The target was SdhE, an FAD assembly factor from Gammaproteobacteria: MRELDRLLERWLEQGWRASPTDEREAFLRLLDSEDDRLWKWFLGHERSDDPQVDALVQRIRSLPH

We began with this antibody Fv, numbered sequentially along each chain: VH: QVQLVQSGAEVKKPGASVKVSCKASGYTSTLILSHWVRQAPGQGLEWMGYISSFLEEEKYNEKFRGKATMTSDTSASTAYMELSSLRSDDTAVYYCARKDALRLGKFYWGQGTTVTVSS VL: DIVMTQSPSTLSASVGDRVTITCKASQDIYYYIAWYQQKPGKAPKLLISDASTKQSGVPSRFSGSGSGTEFTLTISSLQPDDFATYFCQQRFPSPRTFGQGTKLEIK

Every structure and binding outcome here came from computation, and none was measured in an experiment.

## Variant 1: CDR-H1 and CDR-L2

The predicted outcome of VH leucine 33 to tyrosine, VL serine 52 to tryptophan and VL threonine 53 to tyrosine was no real change in binding. VH Tyr33 settled against the target's Leu31 and hydrogen-bonded to its Asp32. VL Tyr53 still touched target Glu34 and added a hydrogen bond to target Asp36, while VL Trp52 found no lasting partner. The added contacts brought no net benefit, so the starting design remained the running best.

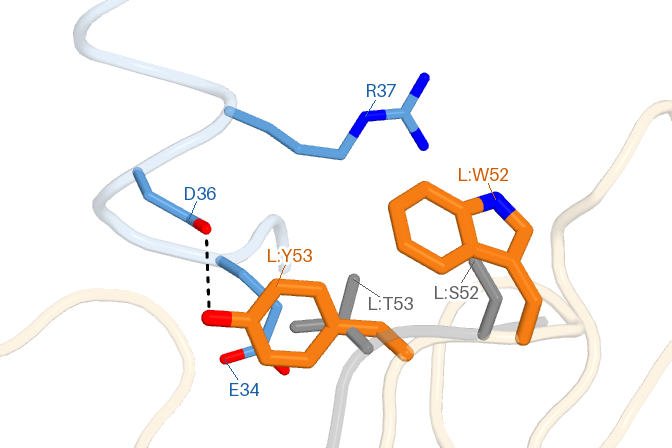
VL threonine 53 to tyrosine and serine 52 to tryptophan, with old side chains gray, new ones orange, and target Glu34, Asp36 and Arg37 blue. Here and below, any dashes link polar atoms that lie close in one sampled model; the text counts only contacts that most of the models share.

## Variant 2: CDR-H1 and CDR-H3

Once VH leucine 33 to proline and VH leucine 102 to tyrosine were introduced, the Fv became a far weaker predicted binder. VH Leu102 had rested against target Asp5 and Leu8, but the variant could not be placed reliably, leaving no new contacts to interpret. Proline may have distorted CDR-H1, though neither mutation was tested alone. Both were dropped.

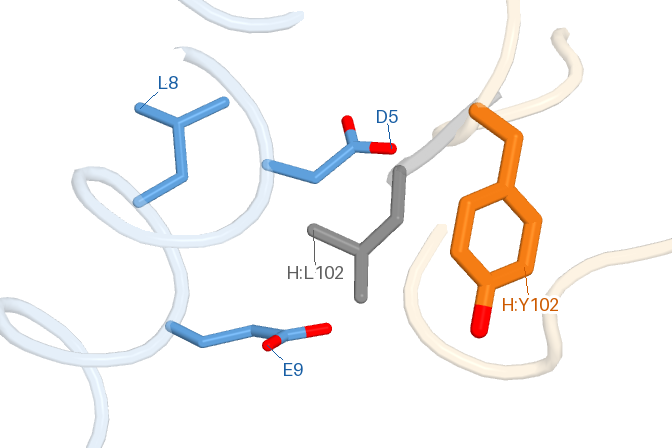
VH leucine 102 to tyrosine, with target Asp5, Leu8 and Glu9.

## Variant 3: CDR-H1

VH leucine 31 to isoleucine was worth a look, because it improved predicted binding. The leucine had only grazed target Glu9, and the isoleucine had no steady contact. The gain appeared in CDR-H3, where VH Arg103 now lay against the target's Leu4 and formed a salt bridge with its Asp5. The benefit may therefore have been indirect, through a shift in how the loops sat. This became the running best.

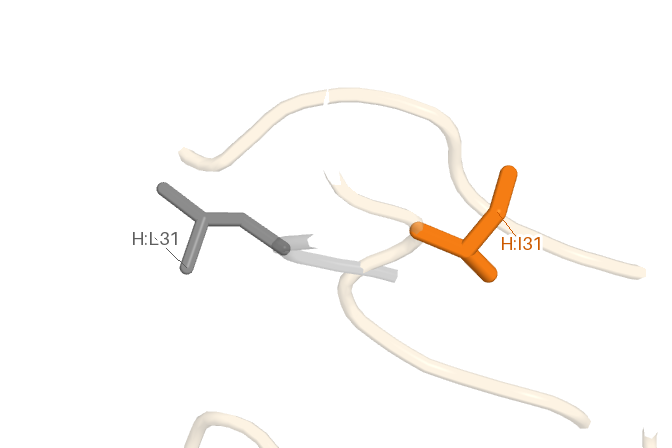
VH leucine 31 to isoleucine, with the old binder overlaid on the new pose and no target residue near enough to draw.

## Variant 4: CDR-H3 and CDR-L1

The computed outcome of VH leucine 102 to phenylalanine with VL tyrosine 30 to leucine was a loss of binding. In the running best, VH Leu102 touched target Leu12 and Leu31. The ring instead lay along target Asp5, Leu8, Glu9 and Leu12, and VH Arg103 lost its new contacts. VL Leu30 kept the target's Asp50 but let go of its Asp49 and Pro51. Either mutation could have been responsible, and the pair was set aside.

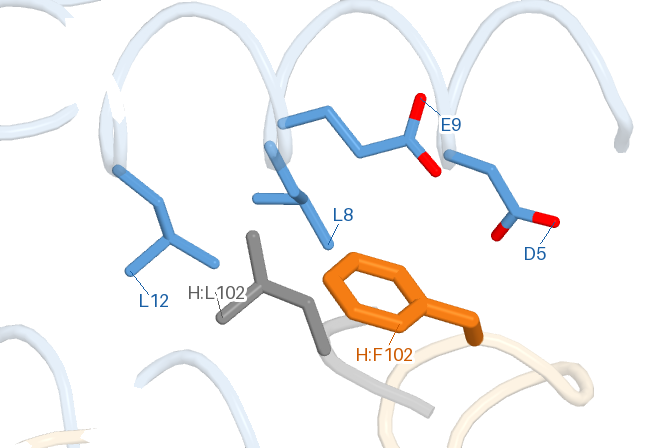
VH leucine 102 to phenylalanine, overlaid on the new pose, with target Asp5, Leu8, Glu9 and Leu12.

## Variant 5: CDR-H2

With VH glutamate 56 to aspartate in place, the Fv was predicted to bind neither more tightly nor more weakly. The shorter acid gave up a salt bridge to target Arg17 and merely brushed target Arg24. That bridge apparently contributed little, as is common for charge pairs exposed to water. The running best kept its glutamate.

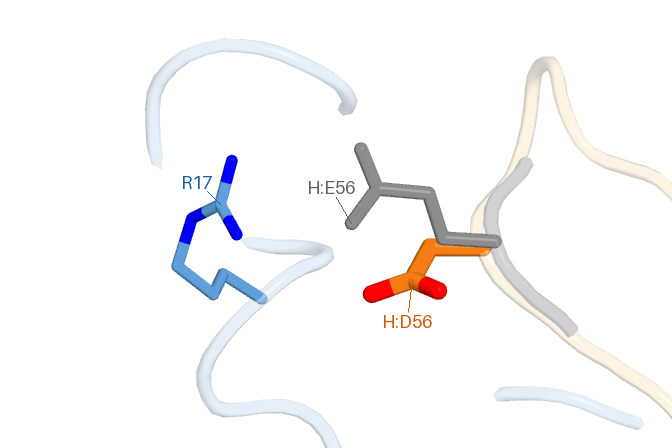
VH glutamate 56 to aspartate, with target Arg17.

## Variant 6: CDR-L1

VL tyrosine 32 to lysine deserved attention, because it severely impaired predicted binding. The tyrosine had nestled against target Arg29 and Asp50, hydrogen-bonding to the latter. Lysine bonded instead to the target's Ser33 and Arg29 backbone. VL Asp50 gained a hydrogen bond to the backbone of target Glu34 but came close to its like charge, and CDR-H3 lost contacts. The ring probably held an arrangement that a flexible cation could not, and it stayed.

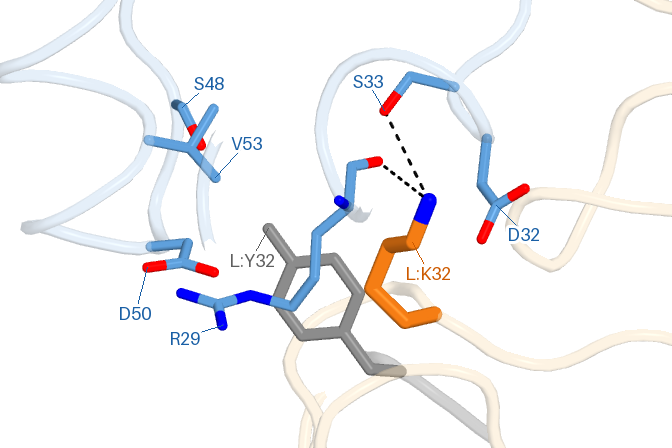
VL tyrosine 32 to lysine, with target Arg29, Ser33 and Asp50 among the residues drawn.

## Variant 7: CDR-H3

For VH glycine 105 to serine with VH phenylalanine 107 to glutamate, the modelled outcome was weaker binding. VH Ser105 only skimmed target Glu34 and Asp35, and VH Glu107 lost the ring's faint touch on target Asp32. Meanwhile VH Leu102 left target Leu31, and VH Arg103 left target Leu4 and Asp5. An altered loop shape, or added negative charge near an acidic patch, could explain this. Neither mutation was kept.

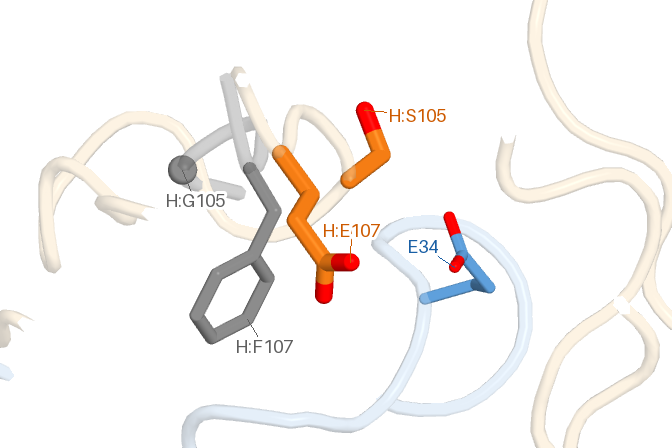
VH glycine 105 to serine and phenylalanine 107 to glutamate, overlaid on the new pose, with target Glu34.

## Variant 8: CDR-H3, CDR-L1 and CDR-L2

Once VH leucine 104 to serine, VL tyrosine 30 to leucine and VL threonine 53 to isoleucine went in, the Fv became a tighter predicted binder. VH Leu104 had simply leaned on target Asp35. Serine hydrogen-bonded to that acid and to the backbone of target Ser33, while its own backbone paired with that of target Leu31.

VL Leu30 again kept only target Asp50, VL Ile53 stayed against target Glu34, and VL Tyr31 left target Arg37. A small polar residue plausibly suited the acidic stretch better than leucine, but serine's share was not isolated. All three mutations entered the running best.

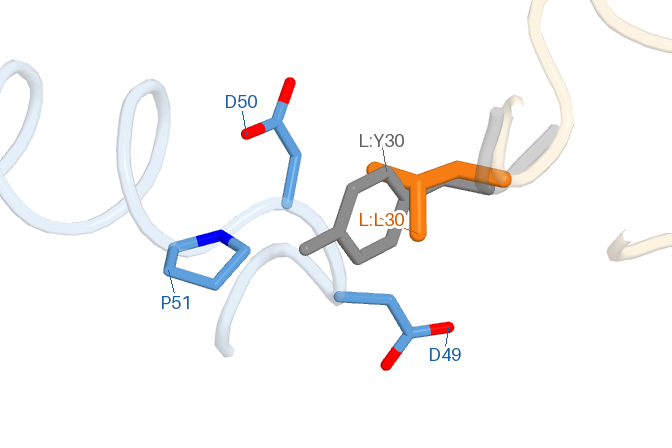
VL tyrosine 30 to leucine, with target Asp49, Asp50 and Pro51.

## Variant 9: CDR-H3

VH leucine 102 to phenylalanine, now alone, was worth a look, because it impaired predicted binding. Leucine had sat among target Leu8, Leu12 and Leu31, whereas the ring made only glancing contact with target Met1, Asp5 and Asp35. VH Lys99 lost its salt bridge to target Asp32 and VH Arg103 released target Met1, although VL Gln55 gained a hydrogen bond to target Glu34. Phenylalanine seemed a poorer fit for this hydrophobic patch, and leucine stayed.

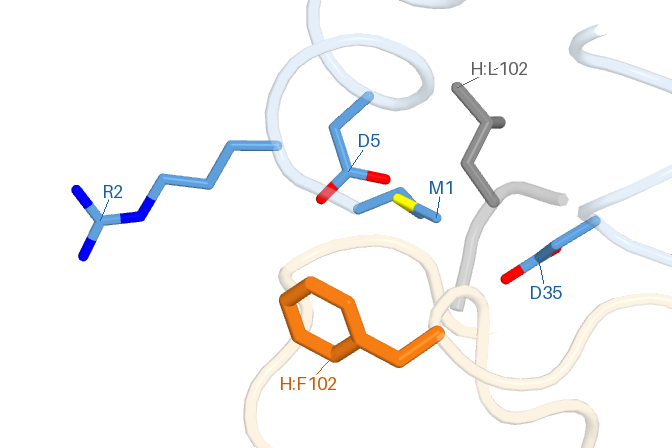
VH leucine 102 to phenylalanine, overlaid on the new pose, with target Met1, Arg2, Asp5 and Asp35.

## Variant 10: CDR-H3

The predicted outcome of VH leucine 102 to phenylalanine plus VH arginine 103 to tyrosine was a large loss of binding. Arginine had formed salt bridges with target Asp5 and Asp35 while lying along target Met1, Leu4 and Leu8. Tyrosine hardly reached those acids, and VH Phe102 touched only target Asp5 and Leu8. The loss exceeded that from phenylalanine alone, suggesting that the arginine's charge and reach mattered. The running best stood.

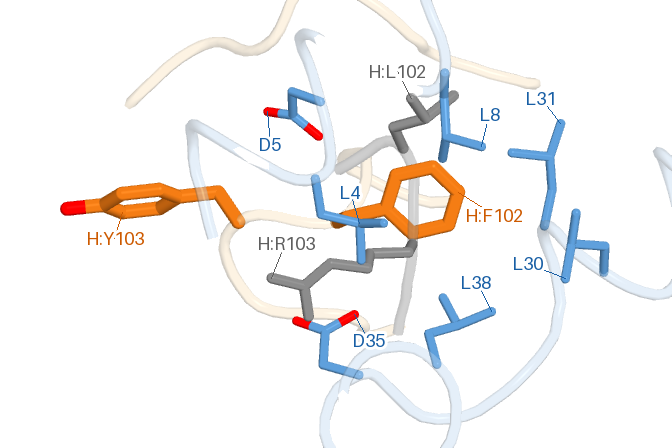
VH arginine 103 to tyrosine and leucine 102 to phenylalanine, overlaid on the new pose, with target residues including Leu4, Asp5, Leu8 and Asp35.

## Variant 11: CDR-H3

After VH alanine 101 to leucine, the Fv became a weaker binder in the prediction. Alanine had made no stable contact, and leucine reached target Leu31. However, VH Leu102 lost target Leu12 and Leu31, and VH Leu55 also left target Leu12. The larger side chain seemed to displace its neighbour, and it was not retained.

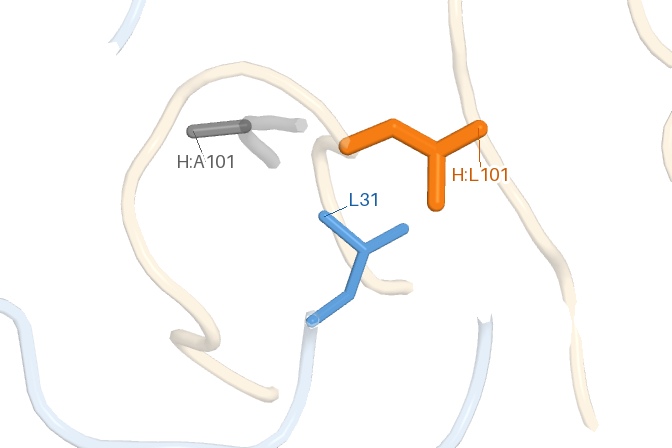
VH alanine 101 to leucine, overlaid on the new pose, with target Leu31.

## Variant 12: CDR-H2 and CDR-L1

VH glutamate 57 to tryptophan with VL tyrosine 32 to alanine merited a look, because the pair sharply reduced computed binding. Tryptophan covered target Trp16, Thr21 and Arg24 but sacrificed the salt bridge to that arginine. Alanine lost the tyrosine's hold on target Arg29 and Asp50, and VH Leu102 slipped off target Leu12 and Leu31. Variant 6 made the missing tyrosine a likely cause, without clearing the tryptophan. Both were discarded.

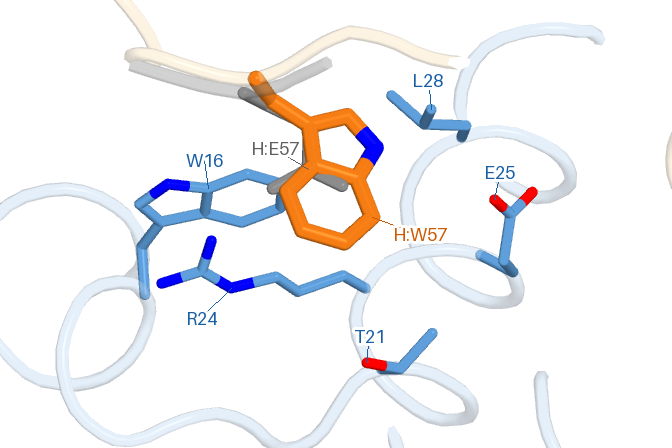
VH glutamate 57 to tryptophan, with target residues including Trp16, Thr21 and Arg24.

## Variant 13: CDR-L3

The outcome of VL phenylalanine 92 to tyrosine with VL proline 93 to serine was a gain in predicted binding. VL Tyr92 stayed against target Arg29 and added a hydrogen bond to it through its own backbone, while VL Ser93 lightly touched target Glu25. Removing proline may have freed the loop, though the mutations were not separated.

Farther off, VH Thr30 hydrogen-bonded to target Glu9 and VH Ile31 reached target Leu31. VH Leu102 traded the target's Leu12 and Leu31 for its Leu4, and VH Lys99 lost its salt bridge to target Asp32. This became the running best.

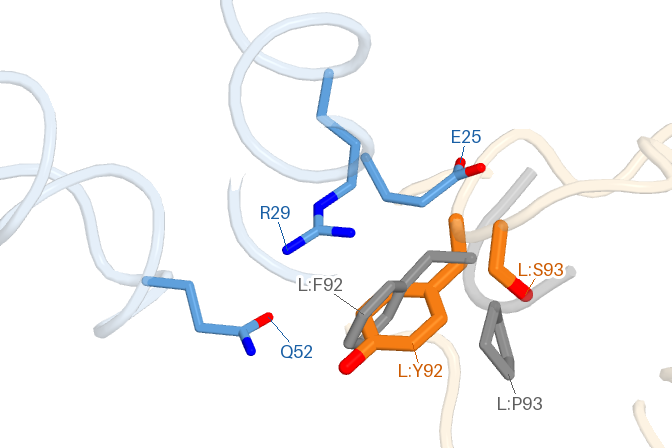
VL phenylalanine 92 to tyrosine and proline 93 to serine, with target Glu25, Arg29 and Gln52.

## Variant 14: CDR-H2 and CDR-L3

Once VH leucine 55 to isoleucine and VL arginine 91 to tyrosine were introduced, the Fv was expected to bind more weakly. Isoleucine still met target Leu12 and Trp16 but lost the backbone hydrogen bond to the latter. VL Tyr91 pressed against target Asp32, which arginine had only grazed. VL Ser49 gained a hydrogen bond to target Glu34, while VH Leu102 left target Leu8. The lost bond or the lost positive charge may have mattered, and neither mutation went forward.

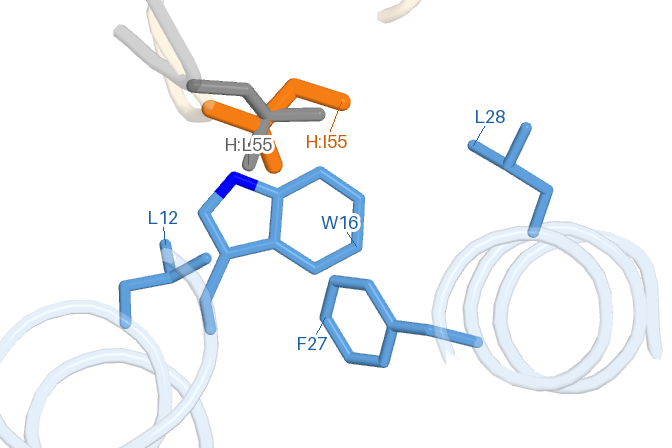
VH leucine 55 to isoleucine, with target Leu12, Trp16, Phe27 and Leu28.

## Variant 15: CDR-H3 and CDR-L1

VH leucine 102 to asparagine with VL tyrosine 32 to lysine was worth examining, because it lowered modelled binding. Asparagine abandoned the target's Leu4, Asp5 and Leu8 and scarcely reached its Asp35. Lysine kept target Arg29 but lost target Asp50. Both mutations probably removed useful packing, in unknown shares, and the running best was unchanged.

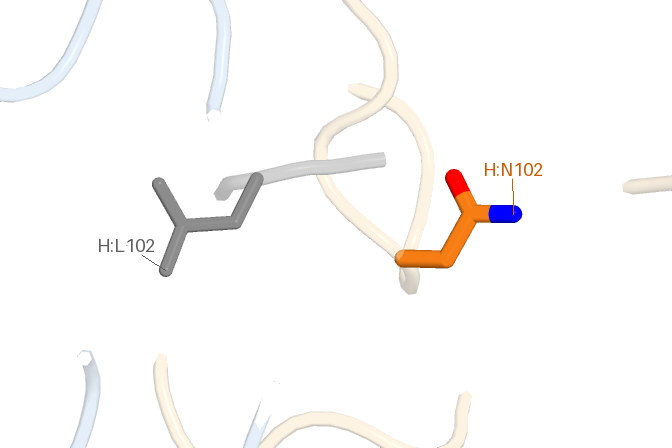
VH leucine 102 to asparagine, overlaid on the new pose, with no target residue near enough to draw.

## Variant 16: CDR-H3 and the VL framework

The computed outcome of VH leucine 102 to tyrosine, VH glycine 105 to tyrosine and VL serine 49 to arginine was essentially unchanged binding. VH Tyr102 exchanged the target's Leu4 and Leu8 for its Met1 and a hydrogen bond to its Asp5. VH Tyr105 and VL Arg49 closed in on target Glu34, the arginine forming a salt bridge, while VL Ile53 lost that contact. Gains and losses may have cancelled, and the variant was not adopted.

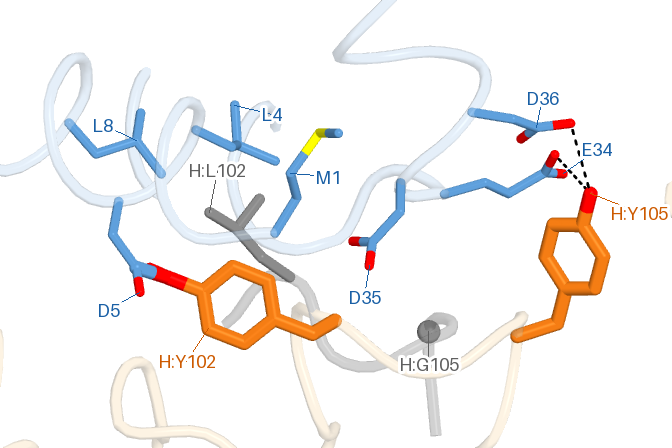
VH leucine 102 to tyrosine and glycine 105 to tyrosine, with target residues including Met1, Asp5 and Glu34.

## What the predictions favored

The overall best design was variant 13: VH: QVQLVQSGAEVKKPGASVKVSCKASGYTSTIILSHWVRQAPGQGLEWMGYISSFLEEEKYNEKFRGKATMTSDTSASTAYMELSSLRSDDTAVYYCARKDALRSGKFYWGQGTTVTVSS VL: DIVMTQSPSTLSASVGDRVTITCKASQDILYYIAWYQQKPGKAPKLLISDASIKQSGVPSRFSGSGSGTEFTLTISSLQPDDFATYFCQQRYSSPRTFGQGTKLEIK

It carried VH Ile31 and Ser104 with VL Leu30, Ile53, Tyr92 and Ser93. Its interface was confidently modelled, and its predicted binding was far better than the starting design's.

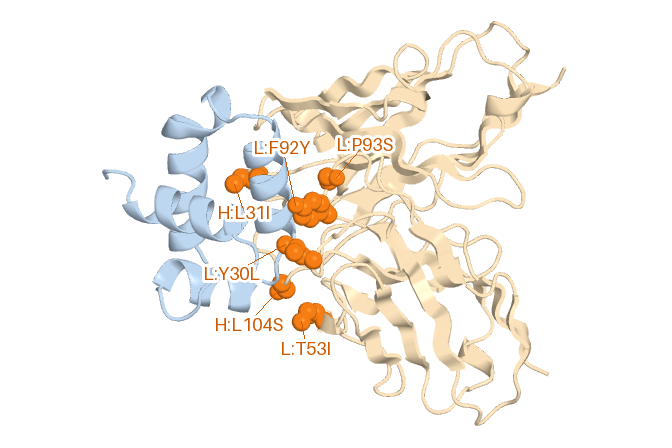
The final complex, with the target pale blue, the binder pale orange and side chains that differ from the start as orange spheres.

So what did SdhE want? The predictions favored hydrophobic side chains against its helical leucines and Trp16, supplied by VH Ile31, Tyr50, Phe54, Leu55 and Leu102. Around them sat complementary charges: VH Glu57 with target Arg24, VH Lys59 with target Glu25, VL Asp50 with target Arg37, and VL Arg96 with target Asp32. They also favored tyrosines at VL 32 and 92 against target Arg29, with the clearest evidence for VL Tyr32. Arginine at VH 103 and a small polar residue at VH 104 looked useful near target Asp5 and Asp35, although neither was among the final model's steady contacts.

The predictions argued against replacing VL Tyr32, or placing leucine at VH 101 or phenylalanine at VH 102. Tyrosine at VH 102 broke even only alongside other mutations, and no variant that replaced that leucine came out ahead. Above all, they discouraged gaining a new contact at the cost of those the neighbouring residues already made.